# Mutating a nanobody against a Pseudomonas acyl carrier protein

The target is an acyl carrier protein from Pseudomonas. The site combines helical surfaces bearing hydrophobic and small polar side chains with nearby loops, one of them acidic.

Target sequence: MPARNSIDSSSKESMRAAIEIKVREVVSEVSGEDVRKVRLDSSLVSLDCEDNVEEIADAIQDEFDLDQIDDDVVEGWRTVGDICRYVLKYP

Starting nanobody (VHH): QVQLVESGGGLVQAGGSLRLSCAASGSTGFIFQMGWYRQAPGKQRELVAAIEVFGNINYADSVKGRFTLSRDNAKNTVYLQMNSLKPEDTAVYYCNVNGLRQYWGQGTQVTVSS

A model of the two together, with the target as the first chain:
């Protein structure tokens, strides 16, 4: 019988950090940029990722086991942080 | 889809030891936390031990020094070594895996007789 999840606010902060690191790693792999240069405020254009955003979306779906991300959501991503916020708010 | 395979429960006398294992398989890509909860009849489910992706391990106060959680990242498997078992450790032990989704095992009974 399932019981209430006991994850507290400090565990949620650690989960956010882990998600951010993993998203940065995905963008690093797709862009070819060193992950140390891939920050949350980095623009996908400056990382030369604008033409690869669908590849990023596919990799994010695989990494986090997500349903297909709507095209208009993917087209709206401008920064690495936008991707992180999407994953963090994923239902 | 994540599948959890638990093993290692059973009946043991007080002072004894058991080792639980839980292997997570399937395509998650991302696992933030793995560990064990337990629930005795008439009680709320409680955390026993959990390891986060960065290696931090949290133990319930009642098990510190007696239980040791470890992880084999290559196998996505956690182990709970339970030493110096007491009758109050009797419970169903549930493997728990947290990523964006939460997964639970079916539970394994641990019974510690006096």
């Amino acid at each position: 019988m399932p019981a209430r999840n006991s994850i507290d606010s400090s565990s949620k902060e650690s989960m956010r950090a882990a998600i951010e690191i993993k998203v940065r790693e995905v963008v690093s792999e797709v862009s070819g940029e060193d992950v140390r240069k891939v920050r949350l405020d980095s623009s996908l254009v400056s990382l030369d990722c604008e033409d690869n955003v669908e590849e990023i979306a596919d990799a994010i779906q695989d990494e986090f086991d997500l349903d297909q991300i709507d095209d208009d959501v993917v087209e709206g991503w401008r920064t690495v942080g936008d991707i992180c916020r999407y994953v963090l708010k994923y239902p | 889809q994540v599948q959890l395979v638990e093993s290692g429960g059973g009946l043991v006398q007080a002072g004894g030891s058991l080792r639980l294992s839980c292997a997570a398989s399937g395509s998650t890509g991302f696992i933030f936390q793995m560990g064990w909860y337990r629930q005795a009849p008439g009680k709320q489910r409680e955390l026993v031990a959990a390891i986060e992706v960065f290696g931090n391990i949290n133990y319930a106060d009642s098990v510190k020094g007696r239980f040791t959680l470890s992880r084999d990242n290559a196998k996505n498997t956690v182990y709970l070594q339970m030493n110096s078992l007491k009758p109050e450790d009797t419970a169903v032990y549930y493997c728990n895996v947290n990523g964006l989704r939460q997964y639970w095992g079916q539970g394994t009974q641990v019974t510690v007789s006096s």

All structures and binding outcomes here are computed predictions, not measurements. Residues are numbered sequentially along each chain, without an antibody numbering scheme. Each variant mutates the reference, meaning the best binder so far, and is compared with it.

## 1. E52L

Binder E52, in CDR2, hydrogen-bonds to target S14. The binder bearing E52L is predicted to stick far worse than the reference, here the starting design. No reliable pose emerges. Leucine's side chain cannot hydrogen-bond, which may explain the loss.

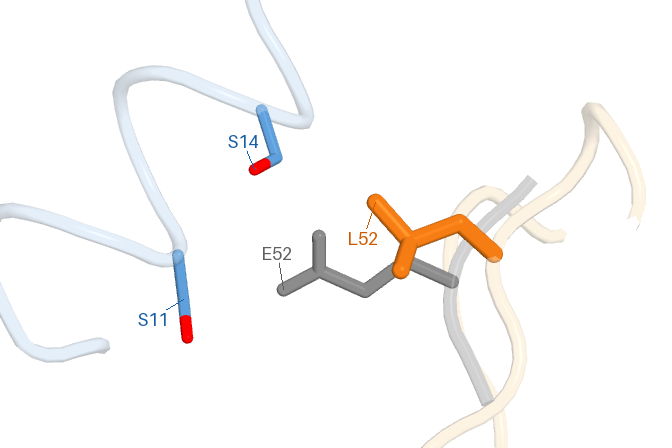
E52L near target S11 and S14, with the old side chain gray, the new orange and target residues blue. In every panel, a dashed line is a polar contact in that particular model; the discussion ignores those that don't recur across predictions.

## 2. F30I and G99D

In CDR1, F30 rests on target A18, I19 and F64 and shares a backbone hydrogen bond with E63. In CDR3, G99 grazes target M15. For predicted binding, the pair is highly detrimental. The placement becomes uncertain, and either the reshaped side chain or the added charge could be responsible.

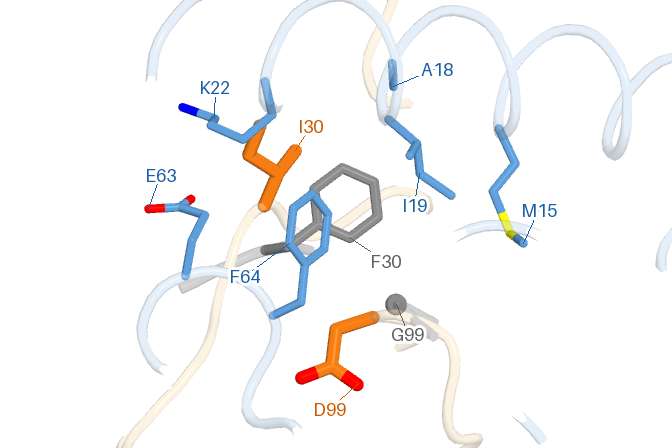
F30I and G99D overlaid on the reference pose, near target M15, A18, I19 and F64.

## 3. L100I

CDR3's L100 lies against target F64 and V87. L100I makes for a better predicted binder and is carried forward.

I100 keeps both contacts, adds target I19, L66 and Y90, and forms a backbone hydrogen bond to R4. Binder R101 gains a salt bridge with target D67, and binder Y103 a hydrogen bond to target D65. Isoleucine branches closer to the backbone than leucine, which may suit this hydrophobic patch and settle CDR3 beside the acidic loop.

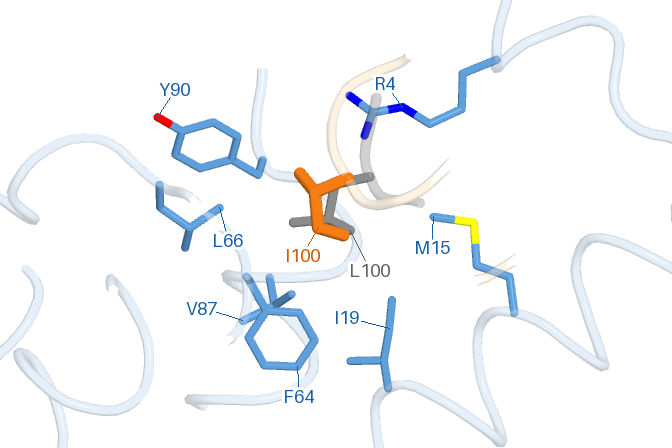
L100I among target R4, I19, F64, L66, V87 and Y90.

## 4. N58D

N58, in CDR2, has no lasting target contact. The N58D binder is a comparable predicted hit to the reference and is not kept. Although binder F30 gains target K22, D58 also stays unengaged, probably explaining why its charge matters little.

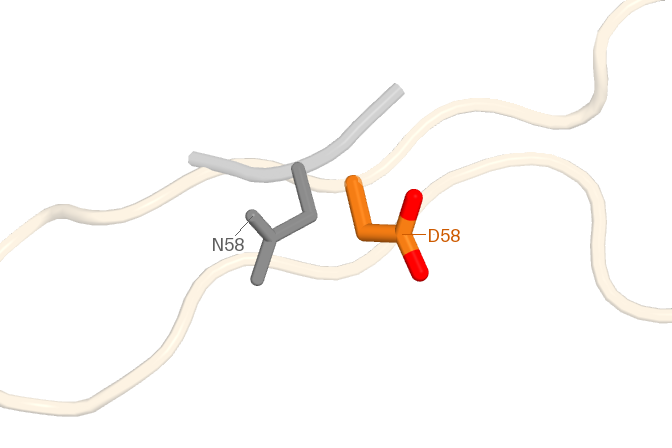
N58D, with no target residue close enough to draw.

## 5. S27I

CDR1's S27 brushes target D65. With S27I, the binder is expected to stick worse than the reference. I27 finds no steady partner, while binder F30 trades target I19 for K22, suggesting that the bulkier residue disturbs CDR1.

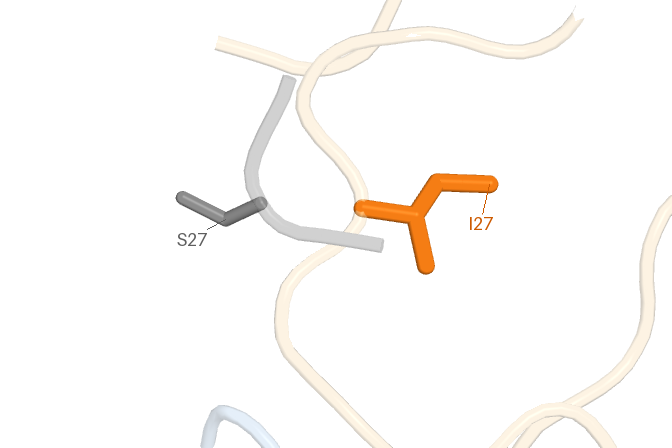
S27I, with the reference overlaid on the variant's pose and no target residue close enough to draw.

## 6. F54N and I100P

CDR2's F54 covers target S14, A17, A18 and I21, while binder I100 occupies the patch around target F64. As far as modelled binding goes, the pair is severely detrimental. No dependable pose results. Asparagine sheds hydrophobic surface and proline constrains the backbone, so either could be at fault.

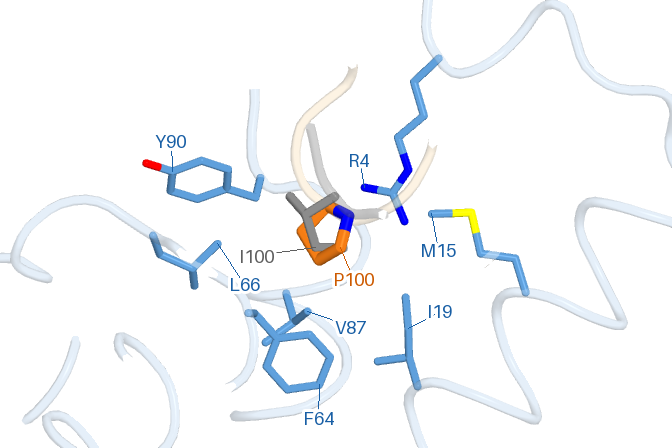
I100P beside target R4, I19, F64, L66, V87 and Y90.

## 7. I100W

Binder I100 nestles against target I19, F64, L66, V87 and Y90. I100W makes for a far worse predicted binder, with no clear placement. Tryptophan is hydrophobic too, but its double ring is probably too large here.

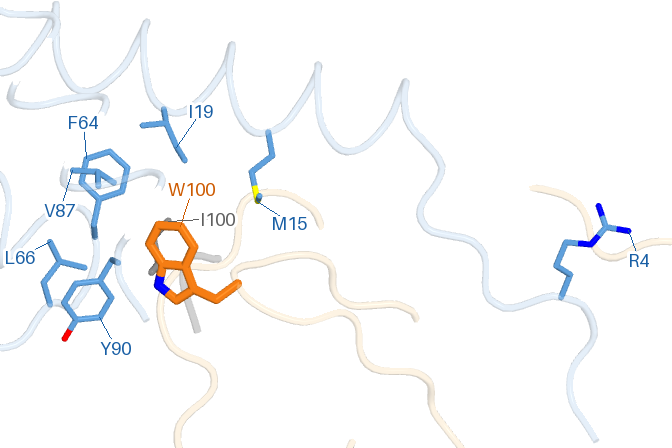
I100W amid target I19, F64, L66, V87 and Y90.

## 8. F30L

Binder F30 touches target A18, I19 and F64. The F30L binder is a stronger predicted hit and becomes the reference.

L30 contacts target A18, K22 and F64, preserving the backbone bond to E63. Nearby, binder F32 leaves target S14 and gains A18, I19 and F64. The smaller leucine seems to let its aromatic neighbour reach the hydrophobic surface, so a mutation's benefit may appear at another position.

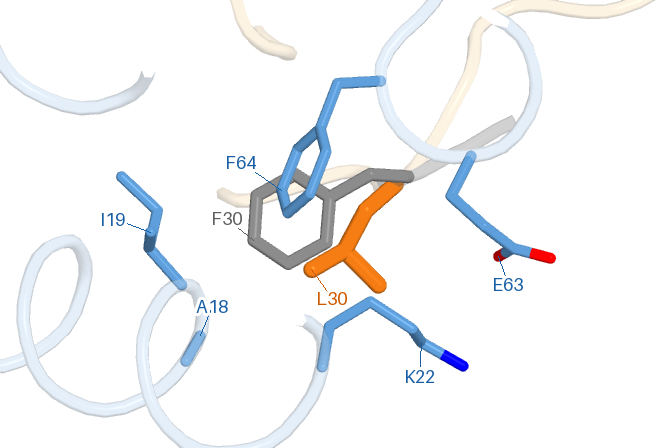
F30L with target A18, I19, K22, E63 and F64.

## 9. I100L

Binder I100 now meets target F64, L66, V87 and Y90. With leucine restored, the binder is predicted to stick far worse than the reference. L100 misses target L66, and binder F32, R101 and Y103 lose their links to target F64, D67 and D65, respectively. These isomers differ in branching, so shape appears to organize the surrounding interface.

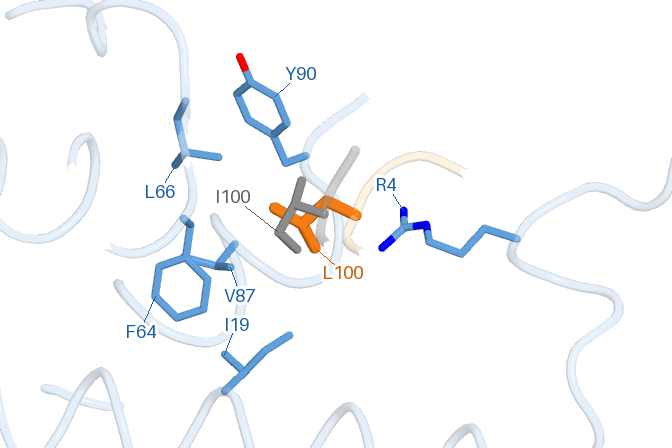
I100L near target F64, L66, V87 and Y90.

## 10. L30P and I100Y

Binder L30 and I100 both touch target F64, and L30's backbone bonds to target E63. For computed binding, the pair is very harmful, leaving no trustworthy pose. Proline may distort CDR1 and tyrosine may crowd the patch, but their effects cannot be separated.

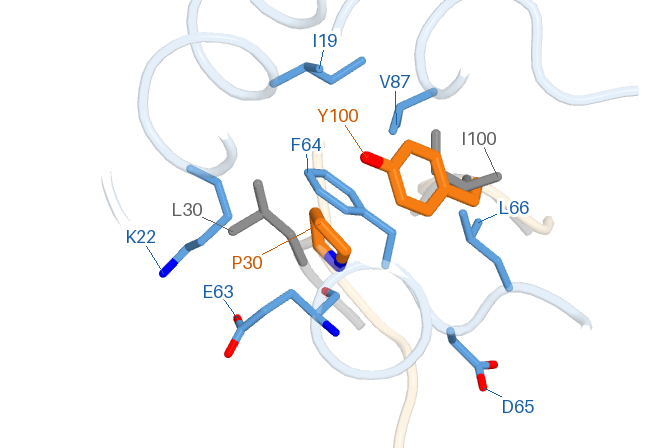
L30P and I100Y overlaid on the reference pose, near target E63, F64, L66 and V87.

## 11. G29F

CDR1's G29 skims target D62 through D65. G29F makes for an essentially unchanged predicted binder and is not kept. F29 leans on target F64 and D65, while binder R101 gains a hydrogen bond to target Y90 but loses its salt bridge with target D65. These changes may cancel.

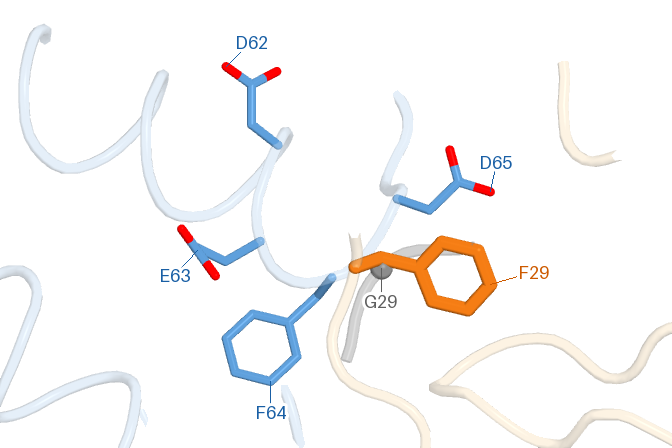
G29F alongside target D62, E63, F64 and D65.

## 12. F32I

Binder F32 spans target M15, A18, I19 and F64. The F32I binder is a much weaker predicted hit than the reference. Of those partners, I32 retains only M15, and binder I100 and Y103 lose target L66 and D65, respectively. Isoleucine apparently lacks the ring's reach.

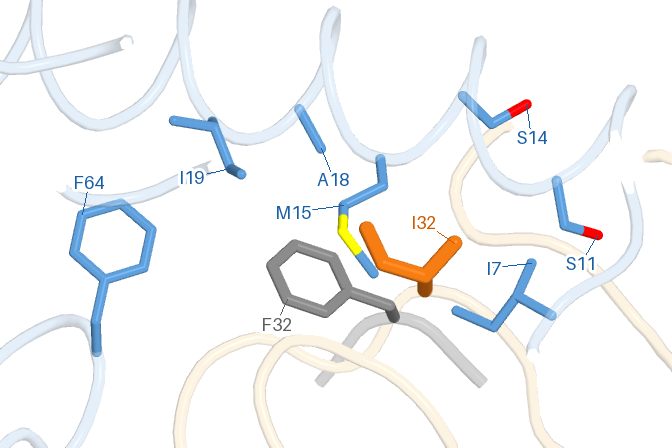
F32I facing target M15, A18, I19 and F64.

## 13. N98E and G99A

Neither N98 nor G99, both in CDR3, steadily touches the target. The binder bearing N98E and G99A is predicted to stick better, and both mutations join the reference.

E98 lies against target I7, while A99 has no stable partner. Binder Q33 gains a hydrogen bond to target S11, and binder E52 contacts S11 and bonds to S14, although binder Y103 loses target D65. Glutamate's longer reach or alanine's stiffer backbone could be helping; neither is tested alone.

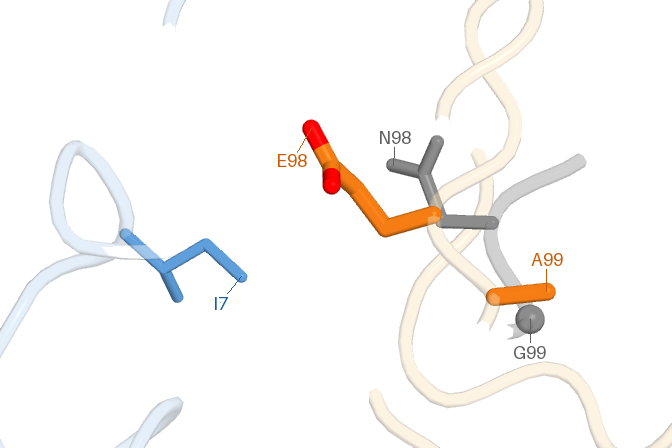
N98E and G99A with target I7.

## 14. F54L and R101Y

Binder F54 covers the helix around target A17, and binder R101 forms salt bridges with target D65 and D67. For expected binding, the pair is strongly detrimental. The pose is unresolved, and losing either the flat ring or the positive charge could account for it.

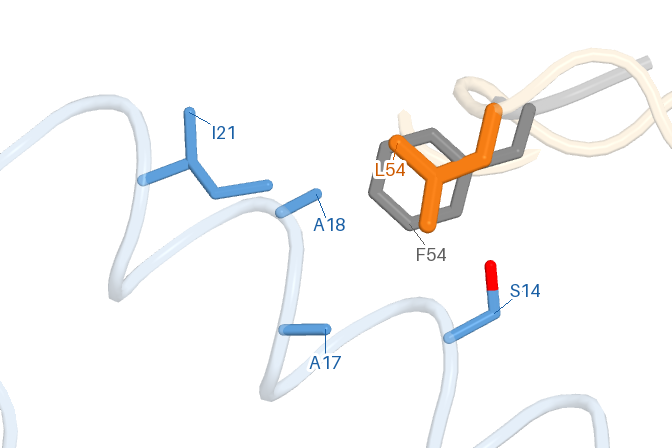
F54L beside target S14, A17, A18 and I21.

## 15. S27Y

Binder S27 makes only glancing contact with target D65. S27Y makes for a far worse modelled binder. Y27 presses against D65, but binder R101 loses its salt bridge there and binder E52 no longer packs against target S11. As with isoleucine, added bulk seems to disrupt more useful contacts.

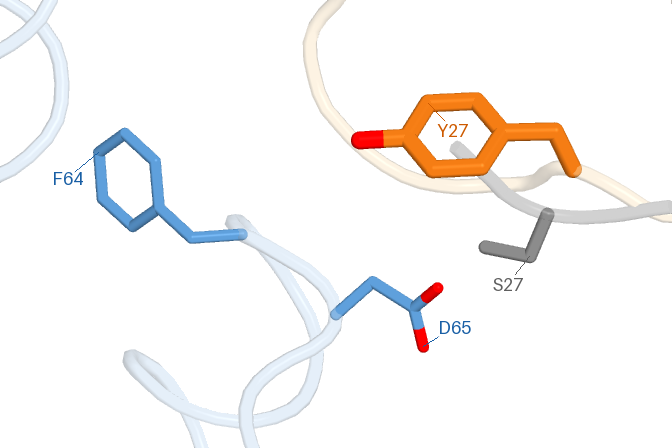
S27Y near target F64 and D65.

## 16. Q33R

CDR1's Q33 hydrogen-bonds to target S11. The Q33R binder is a comparable predicted hit, so the reference stands. R33 merely grazes target S6 and S11, suggesting that this hydrogen bond is dispensable.

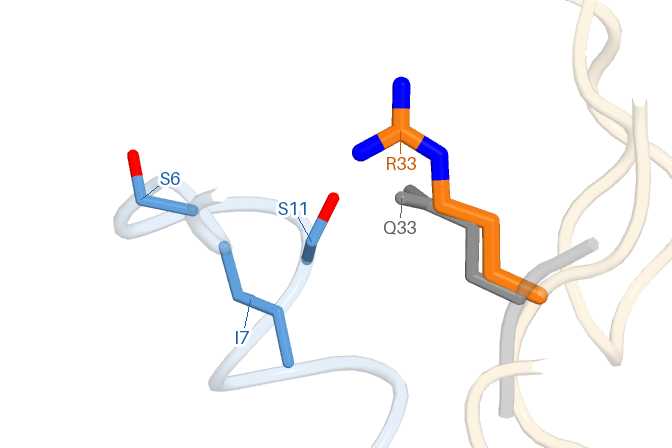
Q33R near target S6, I7 and S11.

## 17. L30F and A99L

Binder L30 sits on target A18 and F64, while binder A99 has no steady contact. The binder bearing both mutations is predicted to stick worse than the reference.

The pose shifts. F30 spreads across target M15, A18, I19, K22 and F64, but binder F32 loses target A18, I19 and F64. This fits competition between the two rings, though L99, which only brushes the target, may contribute.

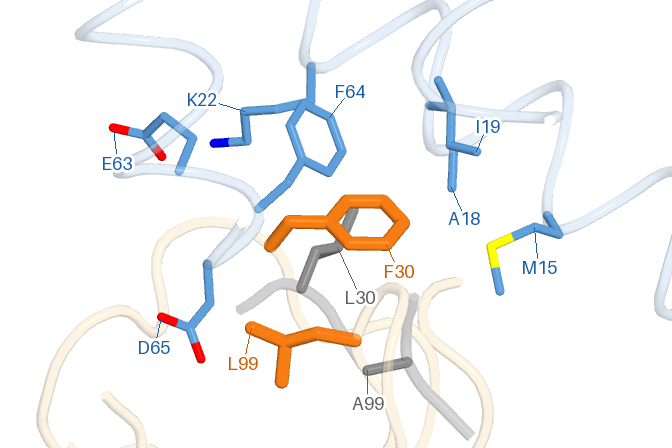
L30F and A99L among target M15, A18, I19, K22 and F64.

## 18. I100E

Binder I100 contacts target F64, L66 and Y90. As far as predicted binding goes, I100E is highly detrimental, with no reliable pose. Burying a carboxylate on a hydrophobic patch beside an acidic loop is probably costly.

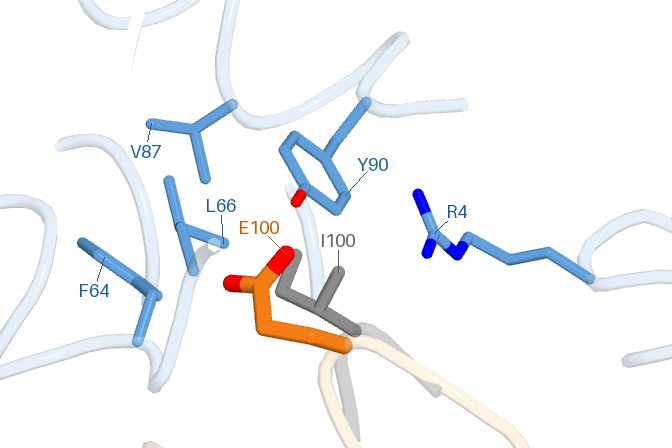
I100E overlaid on the reference pose, near target F64, L66, V87 and Y90.

## 19. S27Y and F32W

Binder S27 grazes target D65, and binder F32 rests on target M15, A18, I19 and F64. Together, the mutations make for a far worse predicted binder that cannot be placed confidently. S27Y is already very harmful alone, so tryptophan's own effect remains unknown.

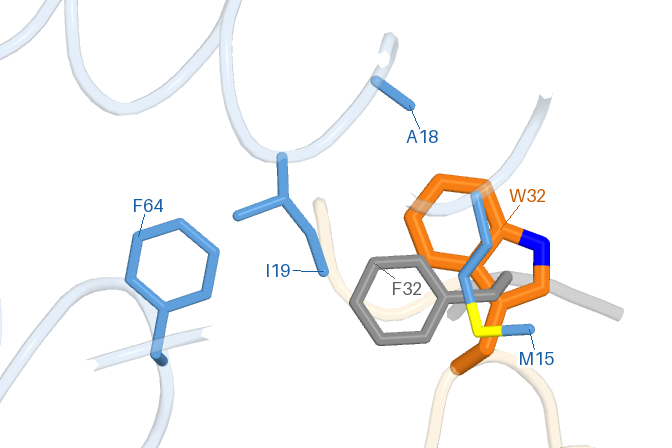
F32W facing target M15, A18, I19 and F64.

## What this target wants from a binder

The best design is variant 13, carrying F30L, N98E, G99A and L100I. It is predicted to bind far better than the start, with a confidently modelled interface.

Final sequence: QVQLVESGGGLVQAGGSLRLSCAASGSTGLIFQMGWYRQAPGKQRELVAAIEVFGNINYADSVKGRFTLSRDNAKNTVYLQMNSLKPEDTAVYYCNVEAIRQYWGQGTQVTVSS

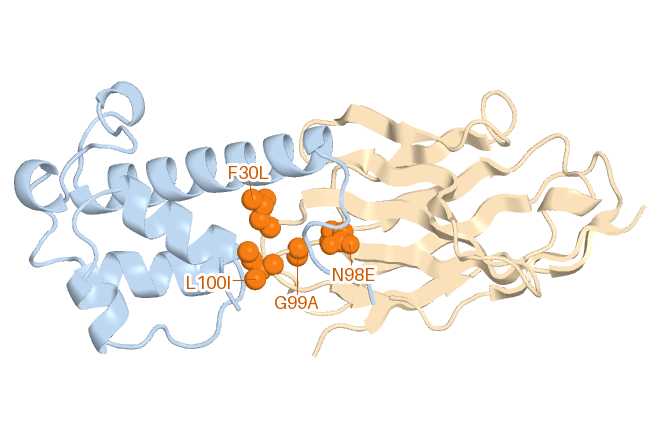
The final complex, with the target pale blue, the binder pale orange and side chains that differ from the start as orange spheres.

The predictions favor a closely fitted hydrophobic core around target F64: isoleucine at binder position 100, phenylalanine at 32, and a leucine at 30 that appears to leave room for that ring while its backbone bonds to target E63.

Around this core, they favor keeping binder E52 to hydrogen-bond with target S11 and S14, and the binder pair E98 and A99. Binder F54 supplies an aromatic face for the target helix, and binder R101 a positive charge for target D65 and D67, although neither is mutated alone.

The predictions disfavor leucine, tryptophan or glutamate at binder position 100, isoleucine at 32, leucine at 52 and bulky residues at 27. Prolines at 30 and 100 are suspect, but appear only in double mutants. The mutations tried at 29, 33 and 58 make little difference. Overall, a side chain that lets its neighbours fit appears more valuable than one that simply touches more of the target.